Researcher: The target is the ribonuclease VapC from Roseitalea porphyridii: MIVIDASVFNKLFLQEPDRELAVALFDTALRDQTPLLAPDLIVHEALAVALHYEVPSHVVFDLLEPFTDAGMRLLRPTRAVAGRAFAMAQGEGRPSLQDCIYHAVALVEGGTFVTADERHVRKTAHHGSVALLREWNGTAG

The starting binder is a nanobody: EVQLVESGGGLVQTGDSLRLSCAASGSYLYLAPMAWFRQAPGKQRELVARVLLIGSEDYADFAKVRFTISRDTAKQTVYLQMSSLRPEDTAVYYCAVRSEGRTYWGQGTQVTVSS

Structure prediction before any mutation:
């Protein structure tokens, strides 16, 4: 299973570096029925970015809908996830709590957090269950 | 506003092939789910094939072997290649696109397969 964040999701509607890698990740997950997960925070973060770039809000939901219809889970906070994220944010490198929540979902659910945020990966790789988007398809597969 | 323009239907014989096309107009449709449905007289409309992203395709059981959906994202166009056509494939074929929490439908194109 794969946990993704807004840095990966937003490449579907923005012209950013590595966009084709994000498209391939989502496309492969649908084809192979690989479980996708994210904290429901991803919706608010994607909407904030869409607002900034003057992208209509329906684009965020239109892109999410095929995945949620195929079984993608948008998770409410749990004590287990929040606790794991809080402990990680207190640790080495002081990664942001918001990024640690995504990573903690992967640790608790037994998956991999795939992100475009190099800073988070650098700070937290020793916890495992995290990979950089540009390195995902070439090495994890 | 979303508009769909279908083409490629017609009268053919058993064993023939046809290619249906559906061009969608509107913003941000290049990744929108697009599908072909069909409806025979007196029957319910049924899914034939659906494309979600570039390589993500879903087919009804009757279509898996004989039909192929494909997408040209640059033109926002979806195709249905139908081969080995049978009389039971006779139906109006509808294009659909999912956008803005809604499904938009084309007017349909008739496919008639004679024995």
């Amino acid at each position: 299973m794969i946990v993704i964040d807004a840095s990966v999701f937003n490449k579907l509607f923005l012209q950013e570096p590595d966009r084709e890698l994000a498209v391939a990740l989502f496309d492969t997950a649908l084809r192979d029925q690989t479980p996708l997960l994210a904290p429901d925070l991803i919706v608010h973060e994607a909407l904030a970015v869409a607002l900034h770039y003057e992208v209509p809000s329906h684009v965020v939901f239109d892109l999410l809908e095929p995945f949620t219809d195929a079984g993608m889970r948008l998770l409410r906070p749990t004590r287990a996830v929040a606790g794991r994220a809080f402990a990680m944010a207190q640790g080495e490198g002081r990664p942001s709590l918001q990024d640690c929540i995504y990573h903690a979902v992967a640790l608790v659910e037994g998956g991999t957090f795939v992100t475009a945020d190099e800073r988070h990966v650098r700070k937290t790789a020793h916890h495992g269950s995290v990979a950089l988007l540009r390195e995902w398809n070439g090495t994890a597969g | 506003e979303v508009q769909l323009v279908e083409s490629g239907g017609g009268l053919v014989q058993t064993g023939d092939s046809l290619r249906l096309s559906c061009a969608a107009s509107g913003s941000y449709l290049y990744l929108a789910p697009m599908a072909w449905f069909r409806q025979a007289p007196g029957k319910q409309r049924e899914l034939v094939a659906r494309v979600l992203l570039i390589g993500s395709e879903d087919y009804a059981d009757f279509a898996k072997v004989r039909f192929t959906i494909s997408r040209d994202t640059a033109k926002q166009t979806v195709y249905l290649q139908m081969s080995s056509l049978r009389p039971e494939d006779t139906a109006v074929y509808y294009c659909a696109v999912r956008s803005e929490g809604r499904t938009y439908w084309g007017q349909g194109t008739q496919v008639t397969v004679s024995s």

Where does it sit?

Modeller: On a mostly helical surface, with residues numbered sequentially along each chain rather than by an antibody scheme. CDR1 lies against the target's Val55, Pro56, Val59 and Leu63. CDR2 meets Asp27, Arg31, Pro66 and Phe67, and CDR3 meets His58, Asp62 and Glu65. All structures and binding outcomes here are computational estimates, and none has been measured.

Researcher: The first trial changes the binder's Tyr28 to Ile. Does binding go down?

Modeller: Yes, predicted binding goes down. Tyr28 in CDR1 rests against the target's Val55, Pro56 and Val59, and with Ile the complex has no reliable placement. A shorter, branched side chain probably cannot cover that nonpolar patch as the ring does. The starting design remains the incumbent, our best so far and the basis for the next trial.

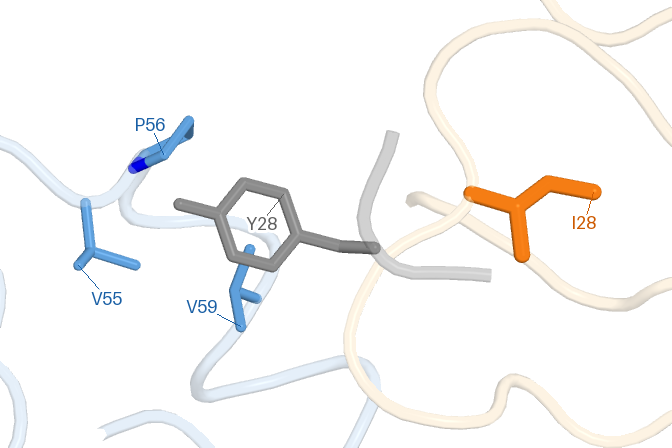
Tyr28 to Ile laid onto the earlier pose beside Val55, Pro56 and Val59, with the old side chain gray, the new one orange and target residues blue. Here and below, any dashes link polar atoms that lie close in one sampled model; the text goes by what most predictions agree on, which may be fewer bonds.

Researcher: Do Tyr30 to Leu and Ser99 to Ala together improve binding, or are they a liability?

Modeller: They are a predicted liability, and the pose becomes uncertain. Tyr30 in CDR1 has no consistent target contact, while Ser99 in CDR3 hydrogen-bonds to the target's Asp62. Ala lacks the hydroxyl for that, but either substitution could be responsible.

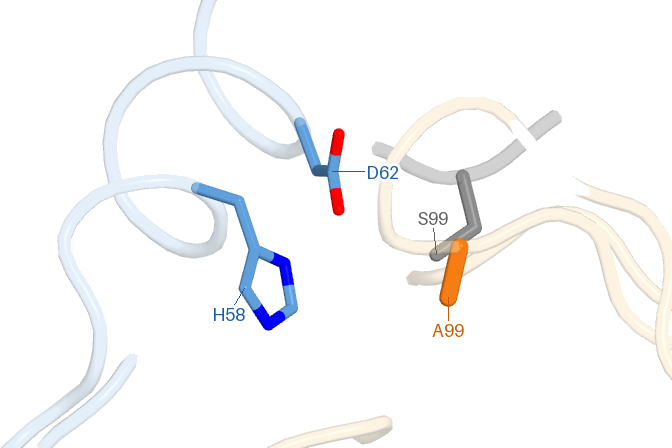
Ser99 to Ala, with the target's His58 and Asp62.

Researcher: Is Glu100 to Asp neutral for binding?

Modeller: No, it is modelled as beneficial and becomes the incumbent. Either side chain at this CDR3 position lies against the target's His58, with the backbone hydrogen-bonded to Asp62. The binder's Arg98 even loses some packing against Glu65, so the contacts don't explain the gain.

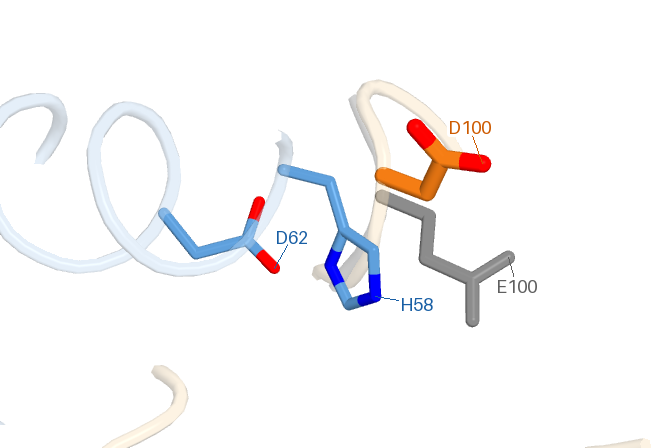
Glu100 to Asp, with the target's His58 and Asp62.

Researcher: If we introduce Ser99 to Tyr, should we expect improvement?

Modeller: No, expect no meaningful change. In this incumbent Ser99 only grazes the target's His58 and Asp62. Tyr lies against His58 and hydrogen-bonds to it, and Arg98 regains its packing on Glu65. However, the binder's Leu53 loses Phe26 and Asp27, and Gly55 loses a backbone hydrogen bond to Asp27. Gains and losses may cancel, and Ser stays.

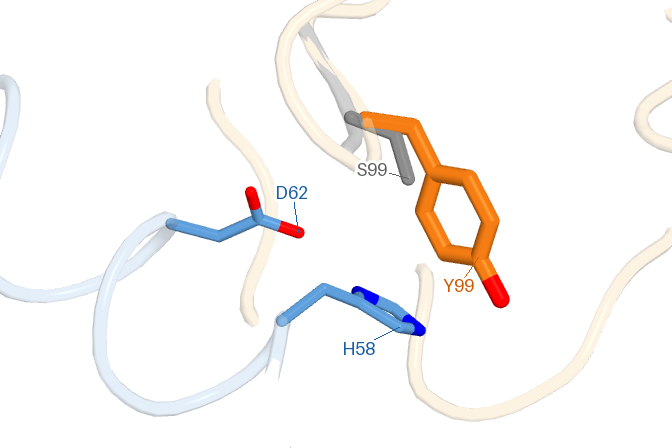
Ser99 to Tyr, with the target's His58 and Asp62.

Researcher: Any binding benefit from Ser99 to Asn?

Modeller: None, it is predicted to do harm. Ser's light touch on the target's His58 and Asp62 gives way to a complex that cannot be placed with confidence. Since the larger Tyr is tolerated, bulk alone is an unlikely cause.

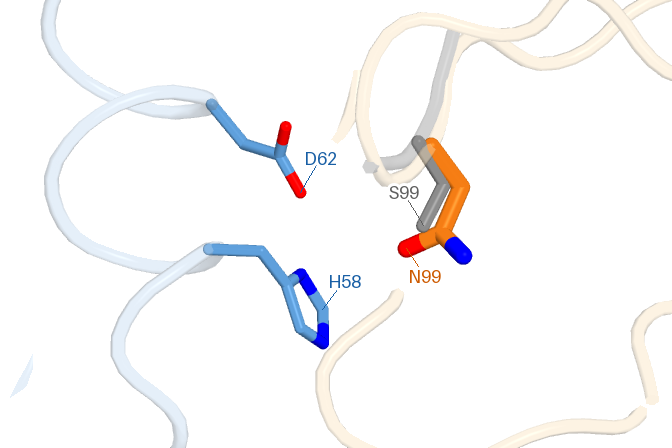
Ser99 to Asn, with the target's His58 and Asp62.

Researcher: Does a variant with Leu53 to Val and Ile54 to Val lose affinity?

Modeller: No, it gains a great deal of predicted affinity and becomes the incumbent. In CDR2, Leu53 covers the target's Phe26, Asp27, Leu30 and Phe67, while Ile54 reaches only Val23. Afterwards Val53 sits against Leu63, and Val54 nestles among Leu12, Val23, Phe26, Asp27 and Phe67. The binder's Leu31 also picks up Phe13, and Ser99 hydrogen-bonds to Asp62, although Gly55 and Ser56 lose backbone-mediated hydrogen bonds to Asp27. The smaller pair seems to let the loop settle into a largely hydrophobic pocket, but the credit cannot be divided.

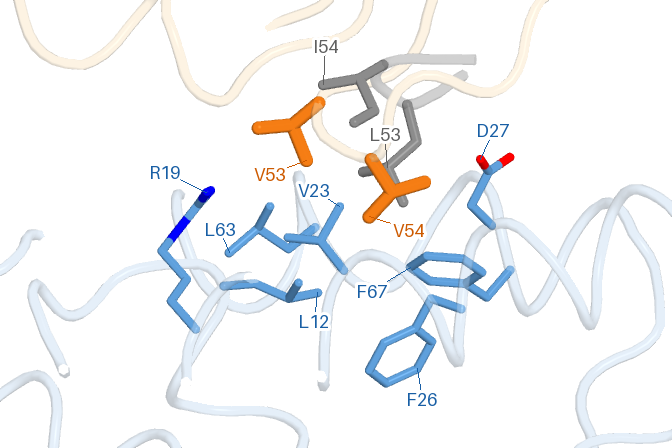
Leu53 to Val and Ile54 to Val, with target residues including Leu12, Val23, Phe26, Leu63 and Phe67.

Researcher: After Gly101 to Leu, does binding fall?

Modeller: Yes, it falls in the prediction, so Gly stays. Either residue at this CDR3 position merely brushes the target's Asp62, and the binder's Val54 loses Leu12. Leu adds no useful contact and may restrict a backbone shape that Gly allows.

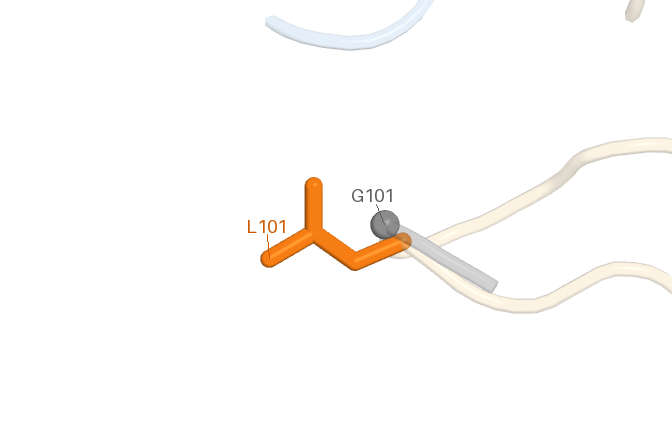
Gly101 to Leu, with no target residue close enough to be drawn.

Researcher: Do Ser56 to Gly and Ser99 to Ala help or hurt?

Modeller: Together they hurt predicted binding badly. Ser56 in CDR2 hydrogen-bonds to the target's Asp27 and touches Leu30, and Ser99 hydrogen-bonds to Asp62. The replacements scarcely reach those aspartates, although Gly55 gains a backbone bond to Asp27. Removing hydroxyls that pair with carboxylates is a plausible cause, with each one's share unknown.

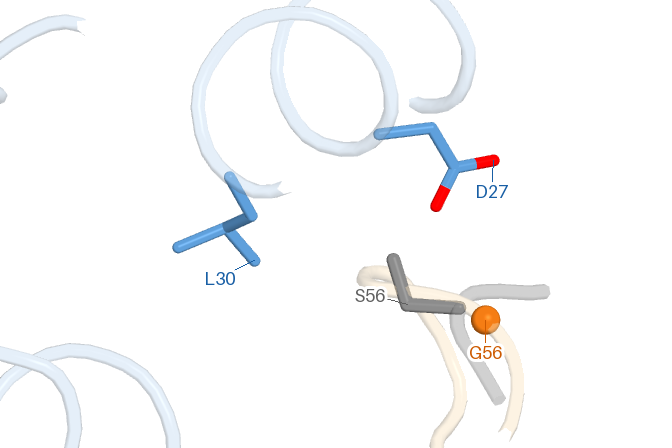
Ser56 to Gly, with the target's Asp27 and Leu30.

Researcher: Is Arg98 to Leu a neutral change?

Modeller: No, it is computed to be strongly detrimental. Arg98 in CDR3 forms a salt bridge with the target's Glu65. Leu is shorter and uncharged, and only skims Asp62. The binder's Leu31 gains Val59, but that apparently cannot replace the charge pair.

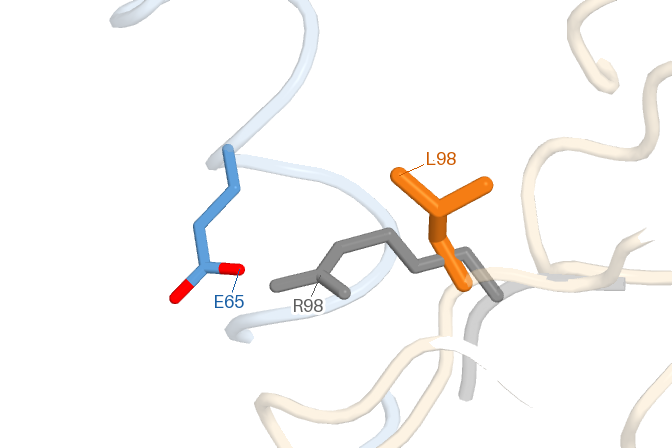
Arg98 to Leu, with the target's Glu65.

Researcher: Should we expect the binder to improve with Ser56 to Thr?

Modeller: Yes, improvement is expected, and this is the new incumbent. Thr keeps both the hydrogen bond to the target's Asp27 and the contact with Leu30. Its extra methyl group may fit Leu30 more snugly or steady the hydroxyl, though the partners themselves are unchanged.

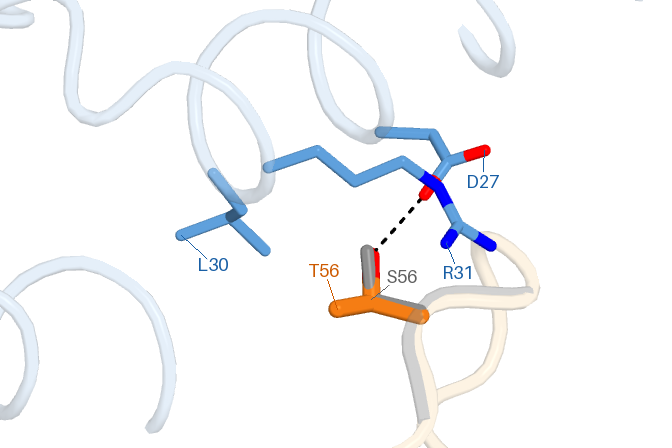
Ser56 to Thr, with the target's Asp27, Leu30 and Arg31.

Researcher: Any benefit from Gly55 to Gln with Arg98 to Tyr?

Modeller: None, the pair is a large predicted liability and leaves no dependable pose. Gly55 in CDR2 lies at the fringe of the target's Asp27 and Arg31, where Gln might crowd the loop. Tyr cannot reproduce Arg98's salt bridge with Glu65. That echoes the Leu98 result, but Gln55 may contribute too.

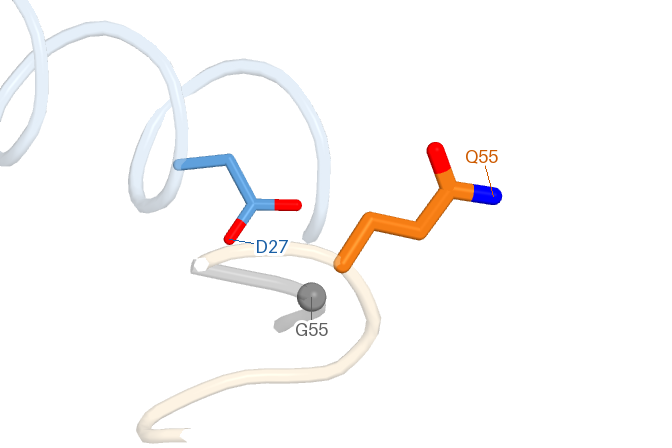
Gly55 to Gln, with the target's Asp27.

Researcher: Is affinity lost with Val54 to Ile and Thr56 to Ser?

Modeller: Yes, much of the predicted affinity is lost. Ile54 keeps the target's Val23, Phe26, Asp27 and Phe67 but misses Leu12. Ser56 keeps its bond to Asp27 but lets go of Leu30. Ser has already fared worse than Thr on its own, so Ile cannot take all the blame, though it may fit the pocket less well.

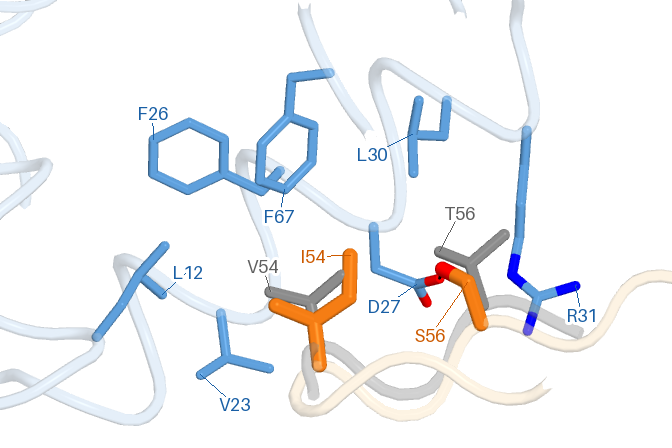
Val54 to Ile and Thr56 to Ser, with target residues including Leu12, Val23, Phe26, Asp27, Leu30 and Phe67.

Researcher: Does binding drop after Thr56 to Met?

Modeller: Yes, modelled binding drops. Met still lies against the target's Leu30 but gives up the hydrogen bond to Asp27, and a new bond from the binder's Gly55 backbone to Arg31 does not rescue it. Position 56 appears to need a hydroxyl as well as nonpolar contact.

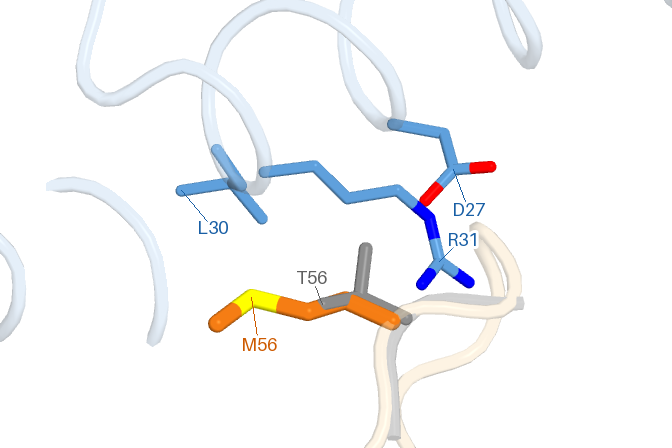
Thr56 to Met, with the target's Asp27, Leu30 and Arg31.

Researcher: Is Ser99 to His an improvement or a liability?

Modeller: Neither, it is predicted to be neutral, and the incumbent stands. His trades Ser's hydrogen bond to the target's Asp62 for glancing contact with His58 and Asp62. That bond therefore looks dispensable here, which cautions against blaming Ala99 for the earlier declines.

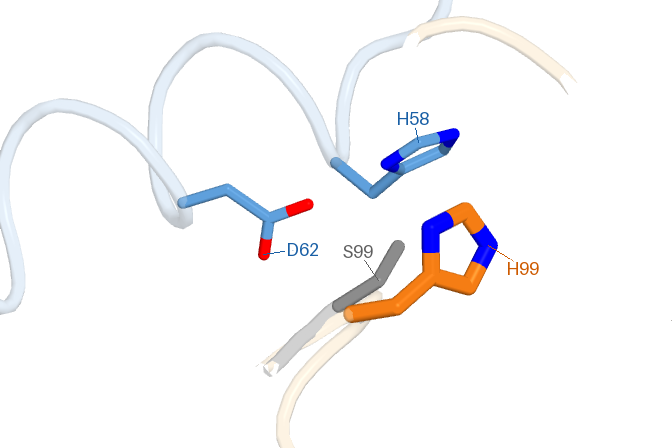
Ser99 to His, with the target's His58 and Asp62.

Researcher: Are Tyr28 to Thr, Val53 to Ile and Ser99 to Leu neutral as a set?

Modeller: No, they are severely detrimental in the prediction, and no trustworthy pose emerges. In the incumbent, Tyr28 covers the target's Pro56 and Val59, Val53 meets Leu63, and Ser99 bonds to Asp62. Losing the ring is a suspect, given the Ile28 result, but this trial isolates none of the substitutions.

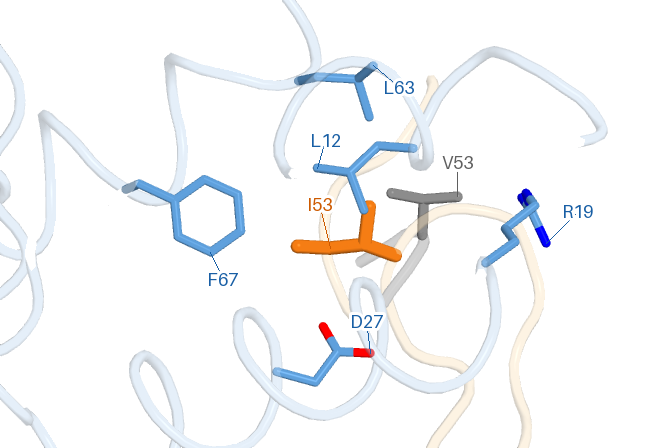
Val53 to Ile, with the target's Leu12, Arg19, Asp27, Leu63 and Phe67.

Researcher: If we introduce Tyr30 to Asp, Ser99 to Tyr and Arg102 to Gln, should we expect improvement?

Modeller: Yes, expect a gain, and all three enter the incumbent. Tyr99 exchanges Ser's bond to the target's Asp62 for packing and a hydrogen bond with His58. The binder's Tyr28 also gains Val55, and its Pro33 gains Pro66. Positions 30 and 102 have no lasting target contact before or after, so any effect of theirs is probably indirect. Tyr99 alone was neutral in an earlier design, so the credit belongs to the combination.

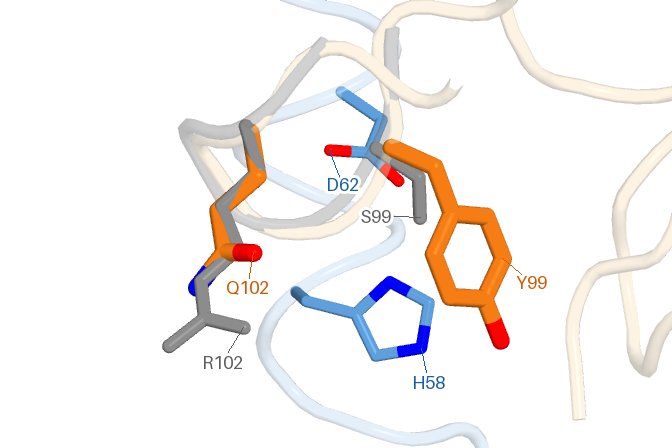
Ser99 to Tyr and Arg102 to Gln, with the target's His58 and Asp62.

Researcher: Any benefit from Asp100 to Leu with Gly101 to Gln?

Modeller: None, predicted binding is far worse and the placement becomes unreliable. Asp100 rests against the target's His58 and bonds to Asp62 through its backbone, while Gly101 hardly reaches Asp62. Leu could in principle keep a backbone bond, so the pair may instead distort CDR3 or remove a useful polar group beside His58.

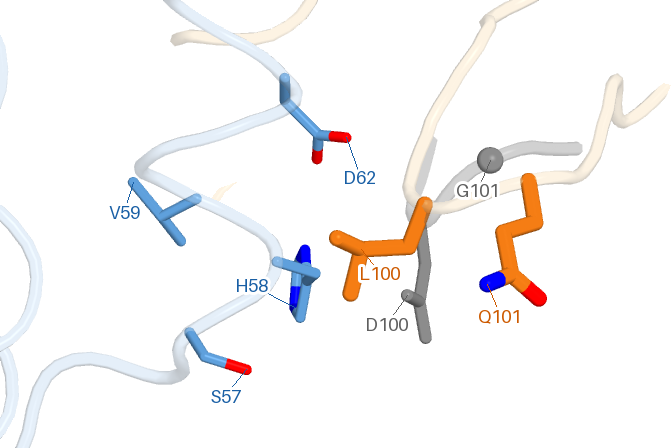
Asp100 to Leu and Gly101 to Gln laid onto the earlier pose, with the target's Ser57, His58, Val59 and Asp62.

Researcher: Do the binder's Asp30 to Gly and Glu57 to Ala cost affinity?

Modeller: No, predicted affinity is preserved, and the incumbent is unchanged. Neither position holds a stable contact with the target in either form, though Arg98 loses some packing against Glu65. Neither acidic side chain seems essential.

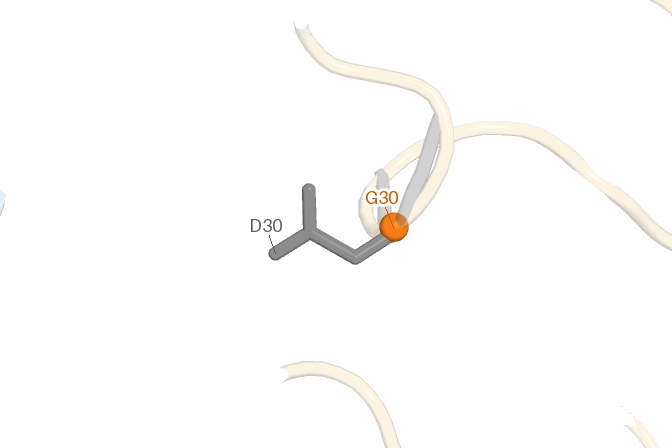
Asp30 to Gly, with no target residue close enough to be drawn.

Researcher: Which design is best overall?

Modeller: The one carrying Tyr30 to Asp, Leu53 to Val, Ile54 to Val, Ser56 to Thr, Ser99 to Tyr, Glu100 to Asp and Arg102 to Gln. It is predicted to bind far better than the start, with a confidently modelled interface. Its sequence is: EVQLVESGGGLVQTGDSLRLSCAASGSYLDLAPMAWFRQAPGKQRELVARVLVVGTEDYADFAKVRFTISRDTAKQTVYLQMSSLRPEDTAVYYCAVRYDGQTYWGQGTQVTVSS

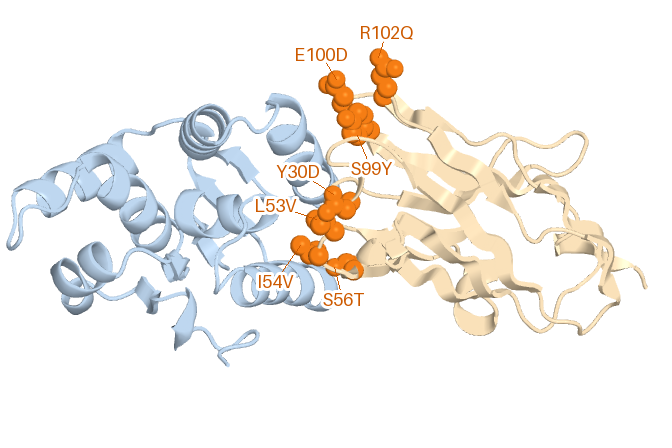
The whole final complex, with the target pale blue, the binder pale orange and side chains that differ from the start as orange spheres.

Researcher: What does this target want from a binder?

Modeller: In CDR2, the predictions favor a compact hydrophobic pair: Val53 against the target's Leu63, and Val54 in the pocket of Leu12, Val23, Phe26 and Phe67. Position 56 does best with Thr, which offers a hydroxyl to Asp27 and nonpolar surface to Leu30.

In CDR1, they favor Tyr28's ring over Val55, Pro56 and Val59. The binder's Leu31 adds nonpolar contact with Phe13, as Pro33 and Leu52 do with Pro66.

In CDR3, they favor Arg98's positive charge opposite Glu65, Asp100 beside His58 with its backbone bonded to Asp62, and Gly at 101. Position 99 accepts Ser, His or Tyr, with Tyr engaging His58 in the best design.

They argue against removing the charge at 98, the ring at 28 or the hydroxyl at 56, and against Asn at 99 or Leu at 101. Enlarging either CDR2 valine also looks risky, though that evidence comes only from combined substitutions.